# Reading a Nanobody Interface on a DUF2795 Domain-Containing Protein

The target is a DUF2795 domain-containing protein from Pseudonocardia, and the chain shown may be one domain of it.

Target sequence: MAVTNDPGAVPVTRIEVLDFVAEAFDTVPARPHTLVEVAVRNGARDAVIAVLGRLPDVELREPQQLWDYLSEVPESLPQRR

Starting nanobody, the first baseline, numbered sequentially along the chain: EVQLQASGGGLVQAGGSLRLSCAASGSIDIIKSMAWYRQSPGKERELVAKSSYVGTDYADSVKGRFTISNDAAKNTVDLQMNSLKPEDTAVYYCNASYVVYVNGHYEVGEVWGQGTQVTVSS

Backbone model:
Amino acid sequence: MAVTNDPGAVPVTRIEVLDFVAEAFDTVPARPHTLVEVAVRNGARDAVIAVLGRLPDVELREPQQLWDYLSEVPESLPQRR
Amino acid sequence: EVQLQASGGGLVQAGGSLRLSCAASGSIDIIKSMAWYRQSPGKERELVAKSSYVGTDYADSVKGRFTISNDAAKNTVDLQMNSLKPEDTAVYYCNASYVVYVNGHYEVGEVWGQGTQVTVSS
Repeated sequence: MAVTNDPGAVPVTRIEVLDFVAEAFDTVPARPHTLVEVAVRNGARDAVIAVLGRLPDVELREPQQLWDYLSEVPESLPQRR
Repeated sequence: EVQLQASGGGLVQAGGSLRLSCAASGSIDIIKSMAWYRQSPGKERELVAKSSYVGTDYADSVKGRFTISNDAAKNTVDLQMNSLKPEDTAVYYCNASYVVYVNGHYEVGEVWGQGTQVTVSS
């Protein structure tokens, strides 16, 4: 995405997701309920919670595994070329 | 299905107090926030007070006079309204934002209670 000044919404990124759920991985395996609960407690916006809510009921042992299930989430905000 | 039941409205003299109460029921996995809004005739609905894991927020017009409190064990939120003024006259609405597990996924939802009339006379 070359340039987007999004007047309605900021896209959810992998960095943002990790900012809100990293501590859930202090006790592995992490499950979607725990990830959502941690994100809510940390004040994540609804868009982040909705992204996490798409996870199937799987056990995760490290944060990198999230992207196997959430591959559409970009790593960072769009930049100019 | 999540439902909110609000109570406690009524007629009160200026300078008086009222306490509104709102109870959430139904299948809820996580309550994100509970809040009170109000709407006066001819005006848009406005936030009065909100309670969430990250703290509480109040409209500037009610700071120092209104106090929101919640009881997580009972899934209730109350609004203590002191030093009431005629401009506080409005229909008050309870609101909850929540997360529920549905069809194999977590979904964010929002629900509104019935309005309760608060009338503050001079």

The complexes and the binding outcomes described here are all computed from models, not measured.

## 1. Four changes in CDR1 and CDR3

What happens when the first mutant carries p.Lys32Val in the binding loop CDR1, together with p.Ser97Lys, p.Val99Ile and p.His105Leu in CDR3?

It scores far below the baseline, which stays in place. In the baseline, the binder's Lys32 touches the target's Val40 and Ile49 and forms a salt bridge with Asp46, all on target helices. Ser97, Val99 and His105 make only light contacts. The mutant's own contacts are not modelled with confidence. Valine cannot form a salt bridge, which may contribute, but four changes together leave the cause open.

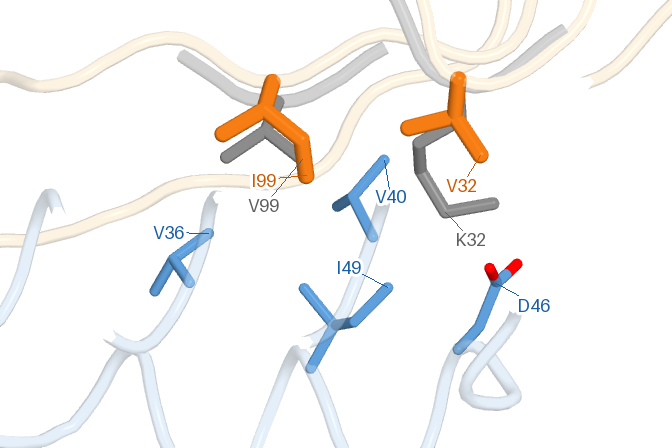
Close-up of p.Lys32Val and p.Val99Ile laid onto the earlier design's pose, with the old side chains gray, the new ones orange, and the target's Val36, Val40, Asp46 and Ile49 blue. These views use one predicted model apiece and draw its polar contacts as dashes; the text counts only contacts that most of the models share.

## 2. Reversing a charge in CDR1

Lys32 is positively charged. What does p.Lys32Glu do when it is the only change?

The mutant scores below the baseline, so lysine remains. Lys32 sits against the target's Val40 and Ile49 and pairs with the acidic Asp46. No dependable set of contacts is available for Glu32, but a negative side chain facing a negative aspartate probably meets repulsion where there was attraction.

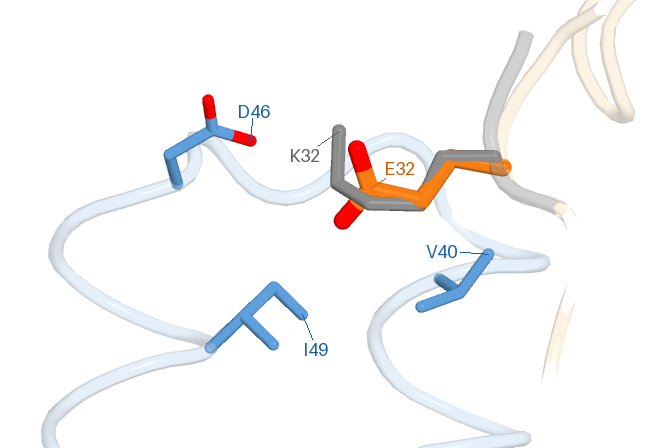
Close-up of p.Lys32Glu beside the target's Val40, Asp46 and Ile49.

## 3. Four changes across three loops

Now take p.Ile30Val in CDR1, p.Tyr53Lys in CDR2, and p.Ser97Gly and p.Tyr106Val in CDR3. How does this mutant compare?

Predicted affinity decreases by a large margin, and the baseline is kept. There, Ile30 rests on the target's Val36, Glu37 and Val40, while Tyr53 covers Val40 and Arg41. Tyr106 reaches Pro32, His33 and Val36, and its backbone hydrogen-bonds to the backbone of Gly53. Ser97 only grazes Asp46. The replacement contacts cannot be read reliably. Losing two broad aromatic side chains at once is a plausible factor, though the mutant cannot separate its four changes.

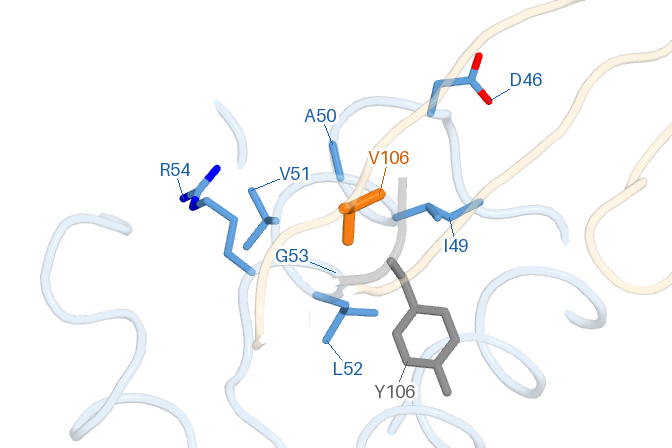
Close-up of p.Tyr106Val laid onto the earlier design's pose, near the target's Asp46, Ile49, Ala50, Val51, Leu52, Gly53 and Arg54.

## 4. Removing a side chain in CDR1

What does p.Ile30Gly, made alone, reveal about position 30?

The modelled interface deteriorates badly, and the baseline keeps its isoleucine. Ile30 lies against Val36, Glu37 and Val40 on the target. Glycine has no side chain to fill that place, which likely explains much of the drop, although the mutant's actual arrangement is uncertain. Because this is a single change, the loss belongs to position 30.

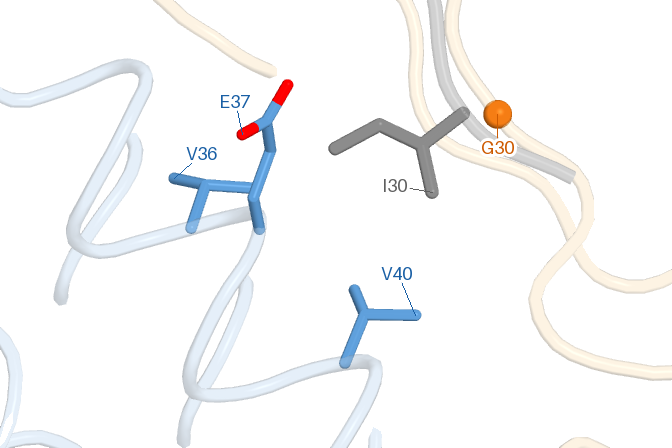
Close-up of p.Ile30Gly beside the target's Val36, Glu37 and Val40.

## 5. Adding a charge in CDR3

Ser97 is small and polar. What does p.Ser97Lys achieve by itself?

It scores level with the baseline, which is retained. Ser97 makes only slight contact with the target's Asp46, whereas Lys97 forms a salt bridge with it. The extra bond brings no predicted gain, perhaps because Lys32 already pairs with the same aspartate. The result also helps with the first mutant: since this change is neutral alone, that large drop probably depends on the other three changes or on the combination.

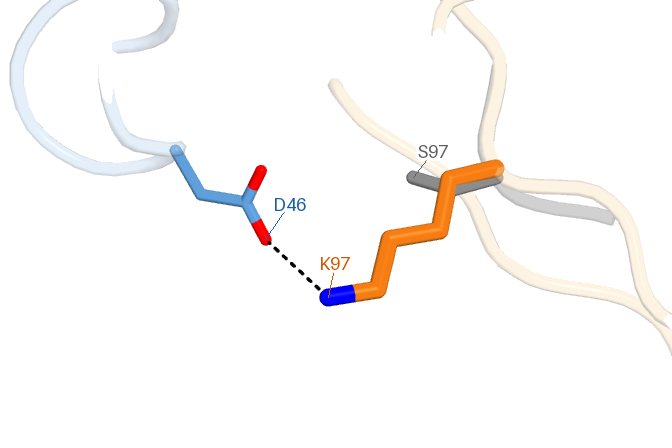
Close-up of p.Ser97Lys beside the target's Asp46.

## 6. A polar swap in CDR3

Valine and threonine are similar in size. Does p.Val108Thr pass unnoticed?

It does not: the mutant scores below the baseline, and Val108 stays. That valine contacts Asp46 and Ile49 on the target. Threonine puts a polar hydroxyl where valine has only hydrocarbon, a likely poor match for Ile49. The new contacts are too uncertain to confirm this.

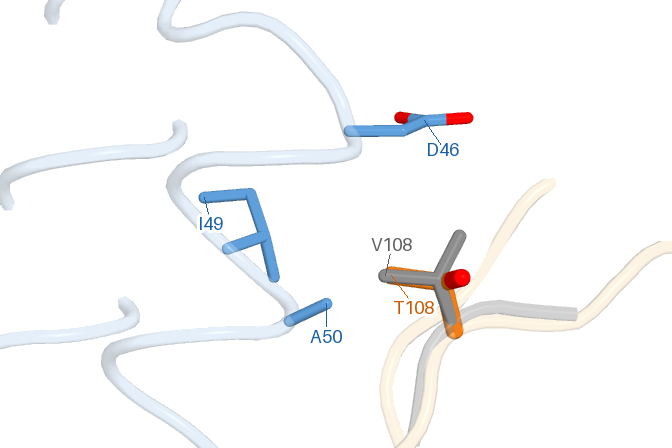
Close-up of p.Val108Thr near the target's Asp46, Ile49 and Ala50.

## 7. An aromatic side chain in CDR1

Could a large ring replace the lysine at position 32, as in p.Lys32Tyr?

Predicted affinity falls far below that of the baseline, so the change is not carried forward. Lys32 combines contacts to Val40 and Ile49 with a salt bridge to the target's Asp46. Tyrosine is neutral and cannot keep that bridge. Whether this accounts for the full size of the drop is unclear, as Tyr32 has no trustworthy modelled contacts.

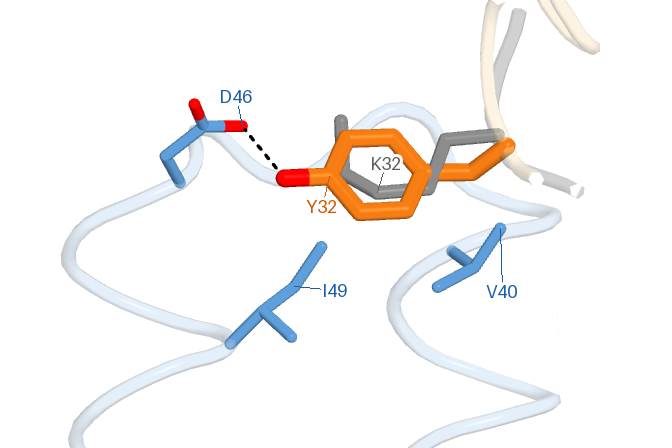
Close-up of p.Lys32Tyr beside the target's Val40, Asp46 and Ile49.

## 8. Keeping the charge in CDR1, with three other changes

p.Lys32Arg preserves the positive charge. What happens when it arrives with p.Tyr53Lys in CDR2 and p.Ser97Gly and p.Tyr101His in CDR3?

The mutant scores far below the baseline, which is unchanged. Lys32 pairs with Asp46, Tyr53 covers the target's Val40 and Arg41, Ser97 brushes Asp46, and Tyr101 has no steady target contact. A positive charge at position 32 is evidently not enough to rescue this set. Loss of the aromatic ring at position 53 may matter, but nothing here isolates it.

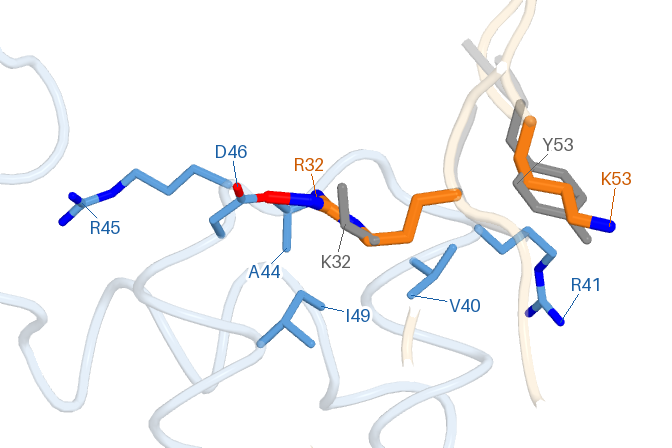
Close-up of p.Lys32Arg and p.Tyr53Lys near the target's Val40, Arg41, Ala44, Arg45, Asp46 and Ile49.

## 9. Taking away one hydroxyl in CDR3

Phenylalanine is tyrosine without its hydroxyl. How much does p.Tyr106Phe change?

Enough to put the mutant below the baseline, which therefore keeps Tyr106. Yet the contacts hold up well. Both side chains touch the target's Pro32, His33 and Val36, both residues keep the backbone-to-backbone hydrogen bond with Gly53, and Phe106 even adds contact with Gly53. The listed contacts do not explain the decrease. The missing polar group is the obvious suspect, and no more than that.

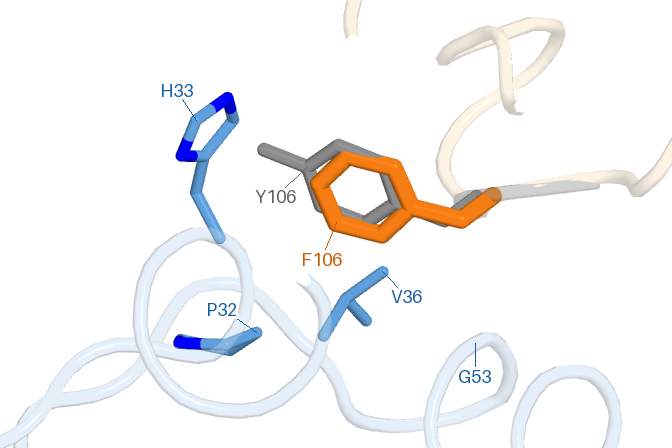
Close-up of p.Tyr106Phe beside the target's Pro32, His33, Val36 and Gly53.

## 10. Polar, acidic and aliphatic changes together

What follows from combining p.Ile30Asn in CDR1, p.Tyr53Glu in CDR2, and p.Gly104Asp and p.Tyr106Leu in CDR3?

The modelled interface deteriorates greatly, leaving the baseline as it was. Three of its main contact residues change here: Ile30 on Val36, Glu37 and Val40; Tyr53 on Val40 and Arg41; and Tyr106 on Pro32, His33 and Val36. Gly104 only skims the target's Leu55. Polar asparagine probably suits the valines less well than isoleucine, but the share of each change is unknown.

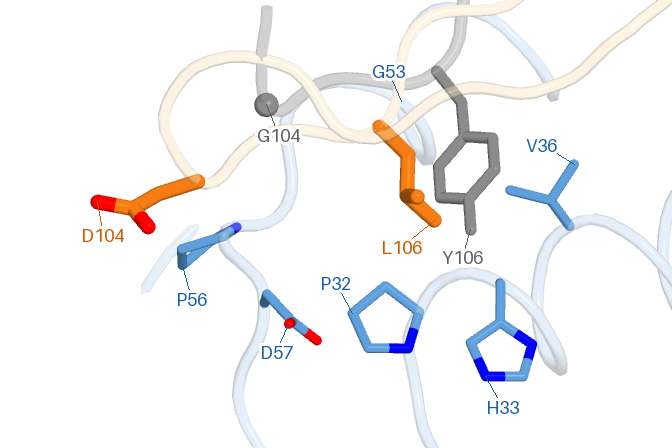
Close-up of p.Tyr106Leu and p.Gly104Asp near the target's Pro32, His33, Val36, Gly53, Pro56 and Asp57.

## 11. A polar ring in CDR3

Position 97 faces the acidic Asp46. What does p.Ser97His do there, alone?

It scores above the baseline and becomes the new baseline. Ser97 has little hold on Asp46, while His97 rests against it and hydrogen-bonds to it. Elsewhere, the binder's Lys32 gains contact with Asp46 and a hydrogen bond to the backbone of the target's Ala44, and Val108 gains contact with Ala50. Histidine's larger, polar side chain plausibly suits this spot. As a single change, it earns the credit for the predicted gain.

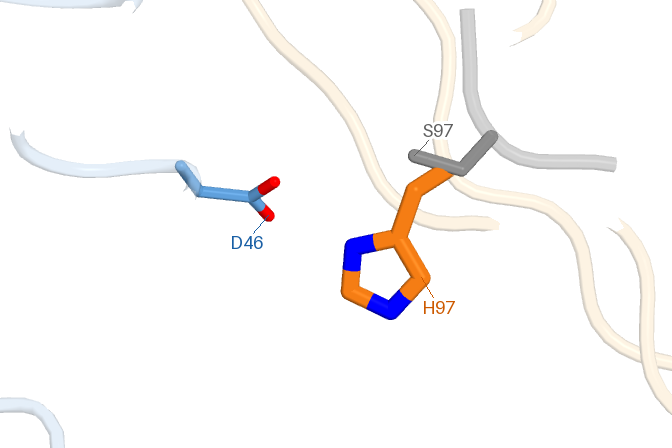
Close-up of p.Ser97His beside the target's Asp46.

## 12. Four changes to contact residues

Starting from the baseline with His97, what do p.Ile30Ser in CDR1 and p.His97Arg, p.Tyr106Phe and p.Val108Leu in CDR3 do together?

They bring a large predicted decrease, and His97 is retained with the rest of the baseline. In that design, Ile30 meets Glu37 and Val40, His97 bonds to Asp46, and Val108 touches Asp46, Ile49 and Ala50. Tyr106 contacts Pro32, His33 and Val36, with hydrogen bonds to His33 and, through its backbone, to Gly53. Small, polar serine is probably a weak substitute for Ile30, but the four effects cannot be separated.

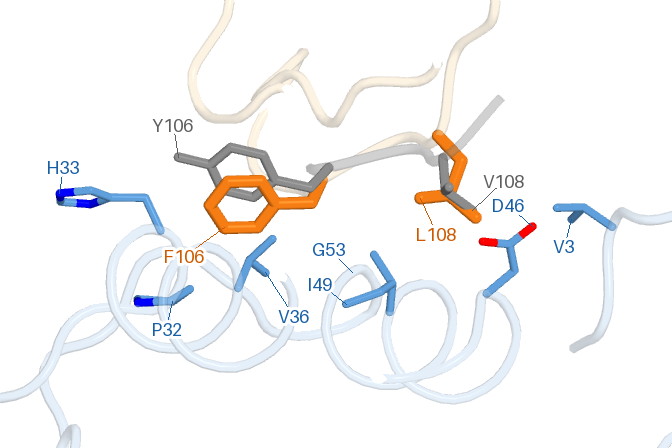
Close-up of p.Tyr106Phe and p.Val108Leu near the target's Val3, Pro32, His33, Val36, Asp46, Ile49 and Gly53.

## 13. A small trim in CDR2

Does p.Thr56Ser, which removes one methyl group, alter the prediction?

Hardly: the mutant scores about the same as the baseline, which is not replaced. Neither Thr56 nor Ser56 has a steady contact with the target, so a neutral result is unsurprising. Lys32 gains a contact with the target's Arg45, with no visible benefit.

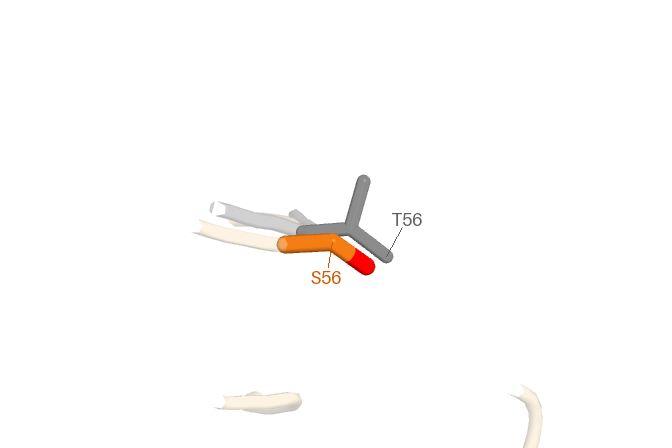
Close-up of p.Thr56Ser, where no target residue is close enough to be drawn.

## 14. Four changes, from charged to hydrophobic

What if p.Lys32Ile in CDR1 and p.Thr56Ser in CDR2 join p.His105Ile and p.Glu107Val in CDR3?

The modelled interface improves, and this mutant becomes the baseline. Ile32 keeps contact with the target's Val40 and Ile49 but gives up the salt bridge to Asp46 and the hydrogen bond to the backbone of Ala44. Ile105 now lies against Arg54, where His105 only grazed Gly53. Positions 56 and 107 have no steady target contact before or after.

Nearby, Ile30 and Val99 gain contact with Val36, and Tyr106 gains Gly53. His97 loses some contact with Asp46 but keeps its hydrogen bond. Added hydrophobic contact may outweigh the lost charge pairing, though the credit belongs to the set and not to any one change.

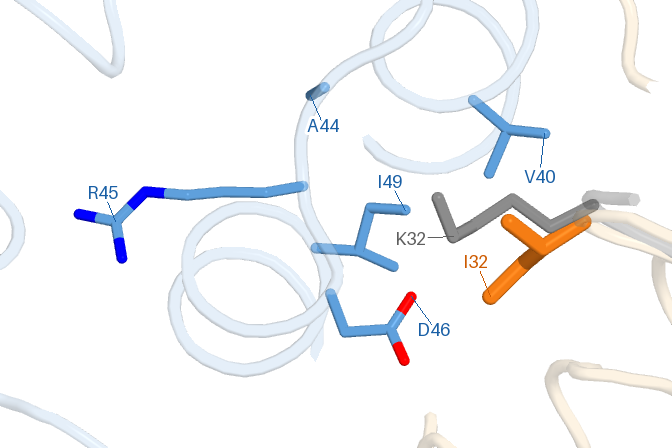
Close-up of p.Lys32Ile near the target's Val40, Ala44, Arg45, Asp46 and Ile49.

## 15. New sizes in CDR1 and CDR3

How does the baseline respond to p.Ile31Arg and p.Ile32Phe in CDR1 with p.Tyr106Ser and p.Val108Tyr in CDR3?

Predicted affinity decreases sharply, so none of these changes is kept. Ile31 makes slight contact with the target's Val40, and Ile32 sits on Val40 and Ile49. Tyr106 spans Pro32, His33, Val36 and Gly53, while Val108 meets Asp46, Ile49 and Ala50. Serine is much smaller than tyrosine and probably cannot cover the same surface. The other three changes may contribute just as much.

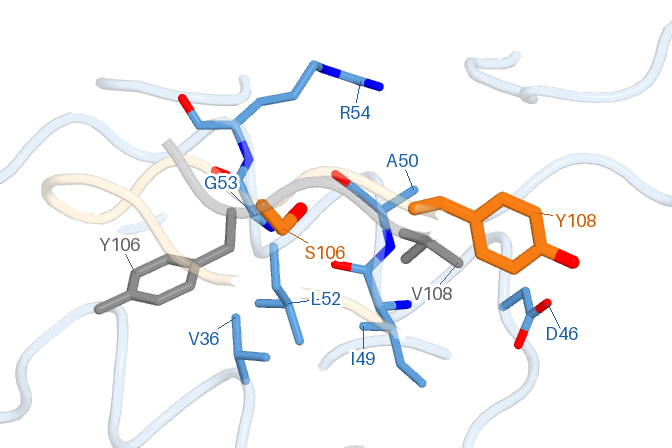
Close-up of p.Tyr106Ser and p.Val108Tyr laid onto the earlier design's pose, near the target's Val36, Asp46, Ile49, Ala50, Leu52, Gly53 and Arg54.

## 16. Charges in all three loops

What is the effect of p.Ile31Arg in CDR1, p.Tyr53Arg in CDR2, and p.Ile105Ser and p.Tyr106Asp in CDR3?

This mutant also scores far below the baseline, which stands. Tyr53 touches the target's Val40 and Arg41, Ile105 touches Arg54, and Tyr106 holds Pro32, His33, Val36 and Gly53. Ile31 contributes little. Two aromatic side chains give way to charged ones, a likely poor exchange on a surface with so much hydrophobic contact, but the damage cannot be divided among the changes.

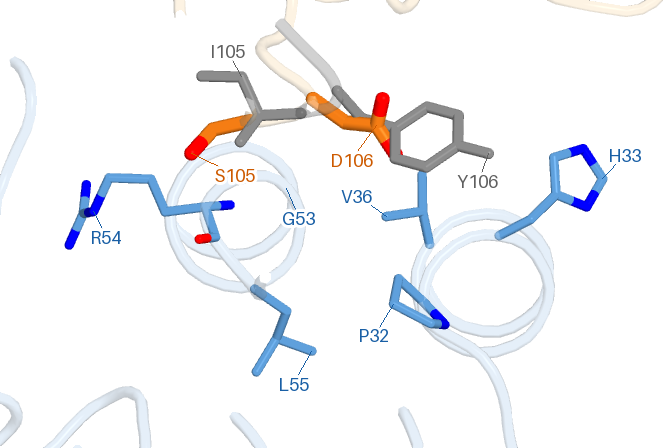
Close-up of p.Tyr106Asp and p.Ile105Ser laid onto the earlier design's pose, near the target's Pro32, His33, Val36, Gly53, Arg54 and Leu55.

## 17. Mostly hydrophobic changes

Would hydrophobic replacements fare differently, with p.Tyr53Ile in CDR2 and p.His97Gly, p.Gly104Leu and p.Ile105Met in CDR3?

They do not: the mutant lands far below the baseline, and its changes are dropped. Tyr53 covers Val40 and Arg41, His97 hydrogen-bonds to Asp46, and Ile105 touches Arg54, while Gly104 has slight contact with the target's Leu55. Glycine has no side chain with which to replace histidine's bond, one probable loss among several possible ones.

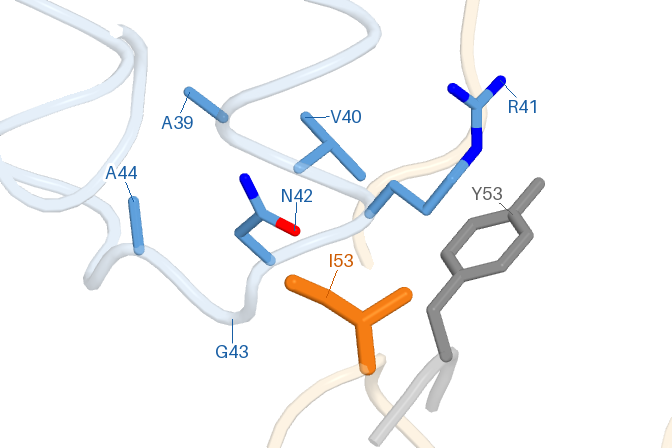
Close-up of p.Tyr53Ile near the target's Ala39, Val40, Arg41, Asn42, Gly43 and Ala44.

## 18. One extra carbon in CDR2

Does the slightly longer side chain of p.Val54Ile reach more of the target to any effect?

The prediction barely moves, and Val54 remains in the baseline. Val54 rests on Gly43, in a target loop. Ile54 spreads lighter contact over Arg41, Asn42 and Gly43. Broader but weaker contact may simply balance out.

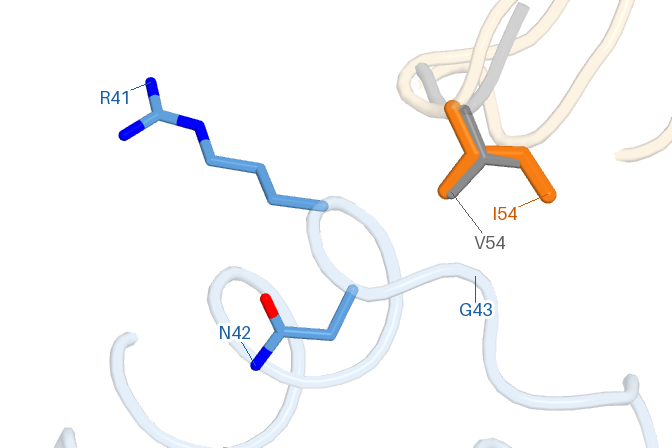
Close-up of p.Val54Ile beside the target's Arg41, Asn42 and Gly43.

## 19. Close relatives in CDR1 and CDR3, with two other changes

What happens when p.Ile32Leu in CDR1, p.Ser52Asp in CDR2, and p.Asn103Ala and p.Val108Ile in CDR3 are combined?

The mutant scores far below the baseline, which is kept. Ile32 contacts the target's Val40 and Ile49, and Val108 contacts Asp46, Ile49 and Ala50. Ser52 and Asn103 have no steady target contact. Since Leu32 and Ile108 are both still hydrophobic, that property alone does not secure a good prediction. The contacts do not show which change is responsible.

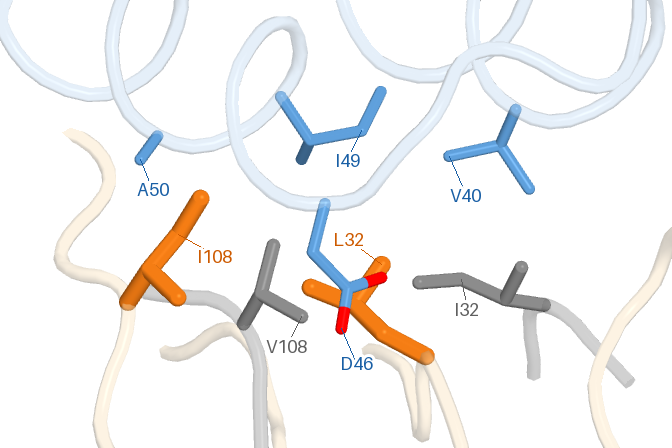
Close-up of p.Val108Ile and p.Ile32Leu near the target's Val40, Asp46, Ile49 and Ala50.

## The design that stands at the end

The best design is the mutant from problem 14, which also carries His97 from problem 11. It scores far above the starting nanobody, and its interface is modelled with confidence.

Final nanobody sequence: EVQLQASGGGLVQAGGSLRLSCAASGSIDIIISMAWYRQSPGKERELVAKSSYVGSDYADSVKGRFTISNDAAKNTVDLQMNSLKPEDTAVYYCNAHYVVYVNGIYVVGEVWGQGTQVTVSS

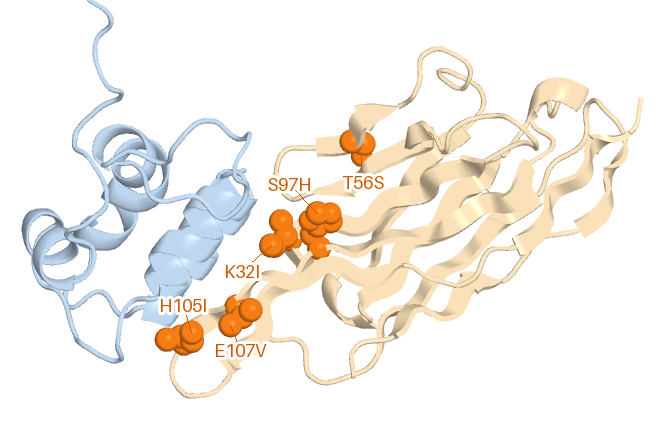
The whole final complex, with the target pale blue, the binder pale orange, and the side chains that differ from the start shown as orange spheres.

## What this target wants from a binder

The predictions favor a largely hydrophobic binder surface against the target's helices, with a polar contact at Asp46. Position 30 calls for a hydrophobic side chain against Val36 and Val40: glycine alone is strongly unfavorable, and the mutants with valine, asparagine or serine there also fall, though never in isolation. Position 108 favors valine near Ile49 and Ala50. Threonine alone lowers the score, while leucine, tyrosine and isoleucine appear only in unsuccessful groups.

Tyrosine is the best-supported choice at position 106, since even phenylalanine alone scores lower. Tyr53 also looks worth keeping over Val40 and Arg41, but its replacements are tested only alongside other changes. At position 97, histidine facing Asp46 has the clearest support of any change, whereas lysine there is neutral despite its salt bridge.

Position 32 needs more caution. Lysine works in the early baselines, and isoleucine works as part of an improved set. Glutamate and tyrosine score lower on their own, so an acidic side chain next to Asp46 is best avoided. Isoleucine at position 105 is promising for its contact with Arg54, but its effect is not isolated. Positions 54 and 56 tolerate the small changes tried.

Finally, the predictions favor restraint: most mutants that alter several contact residues at once fall far, and a new contact, even a salt bridge, does not guarantee a gain.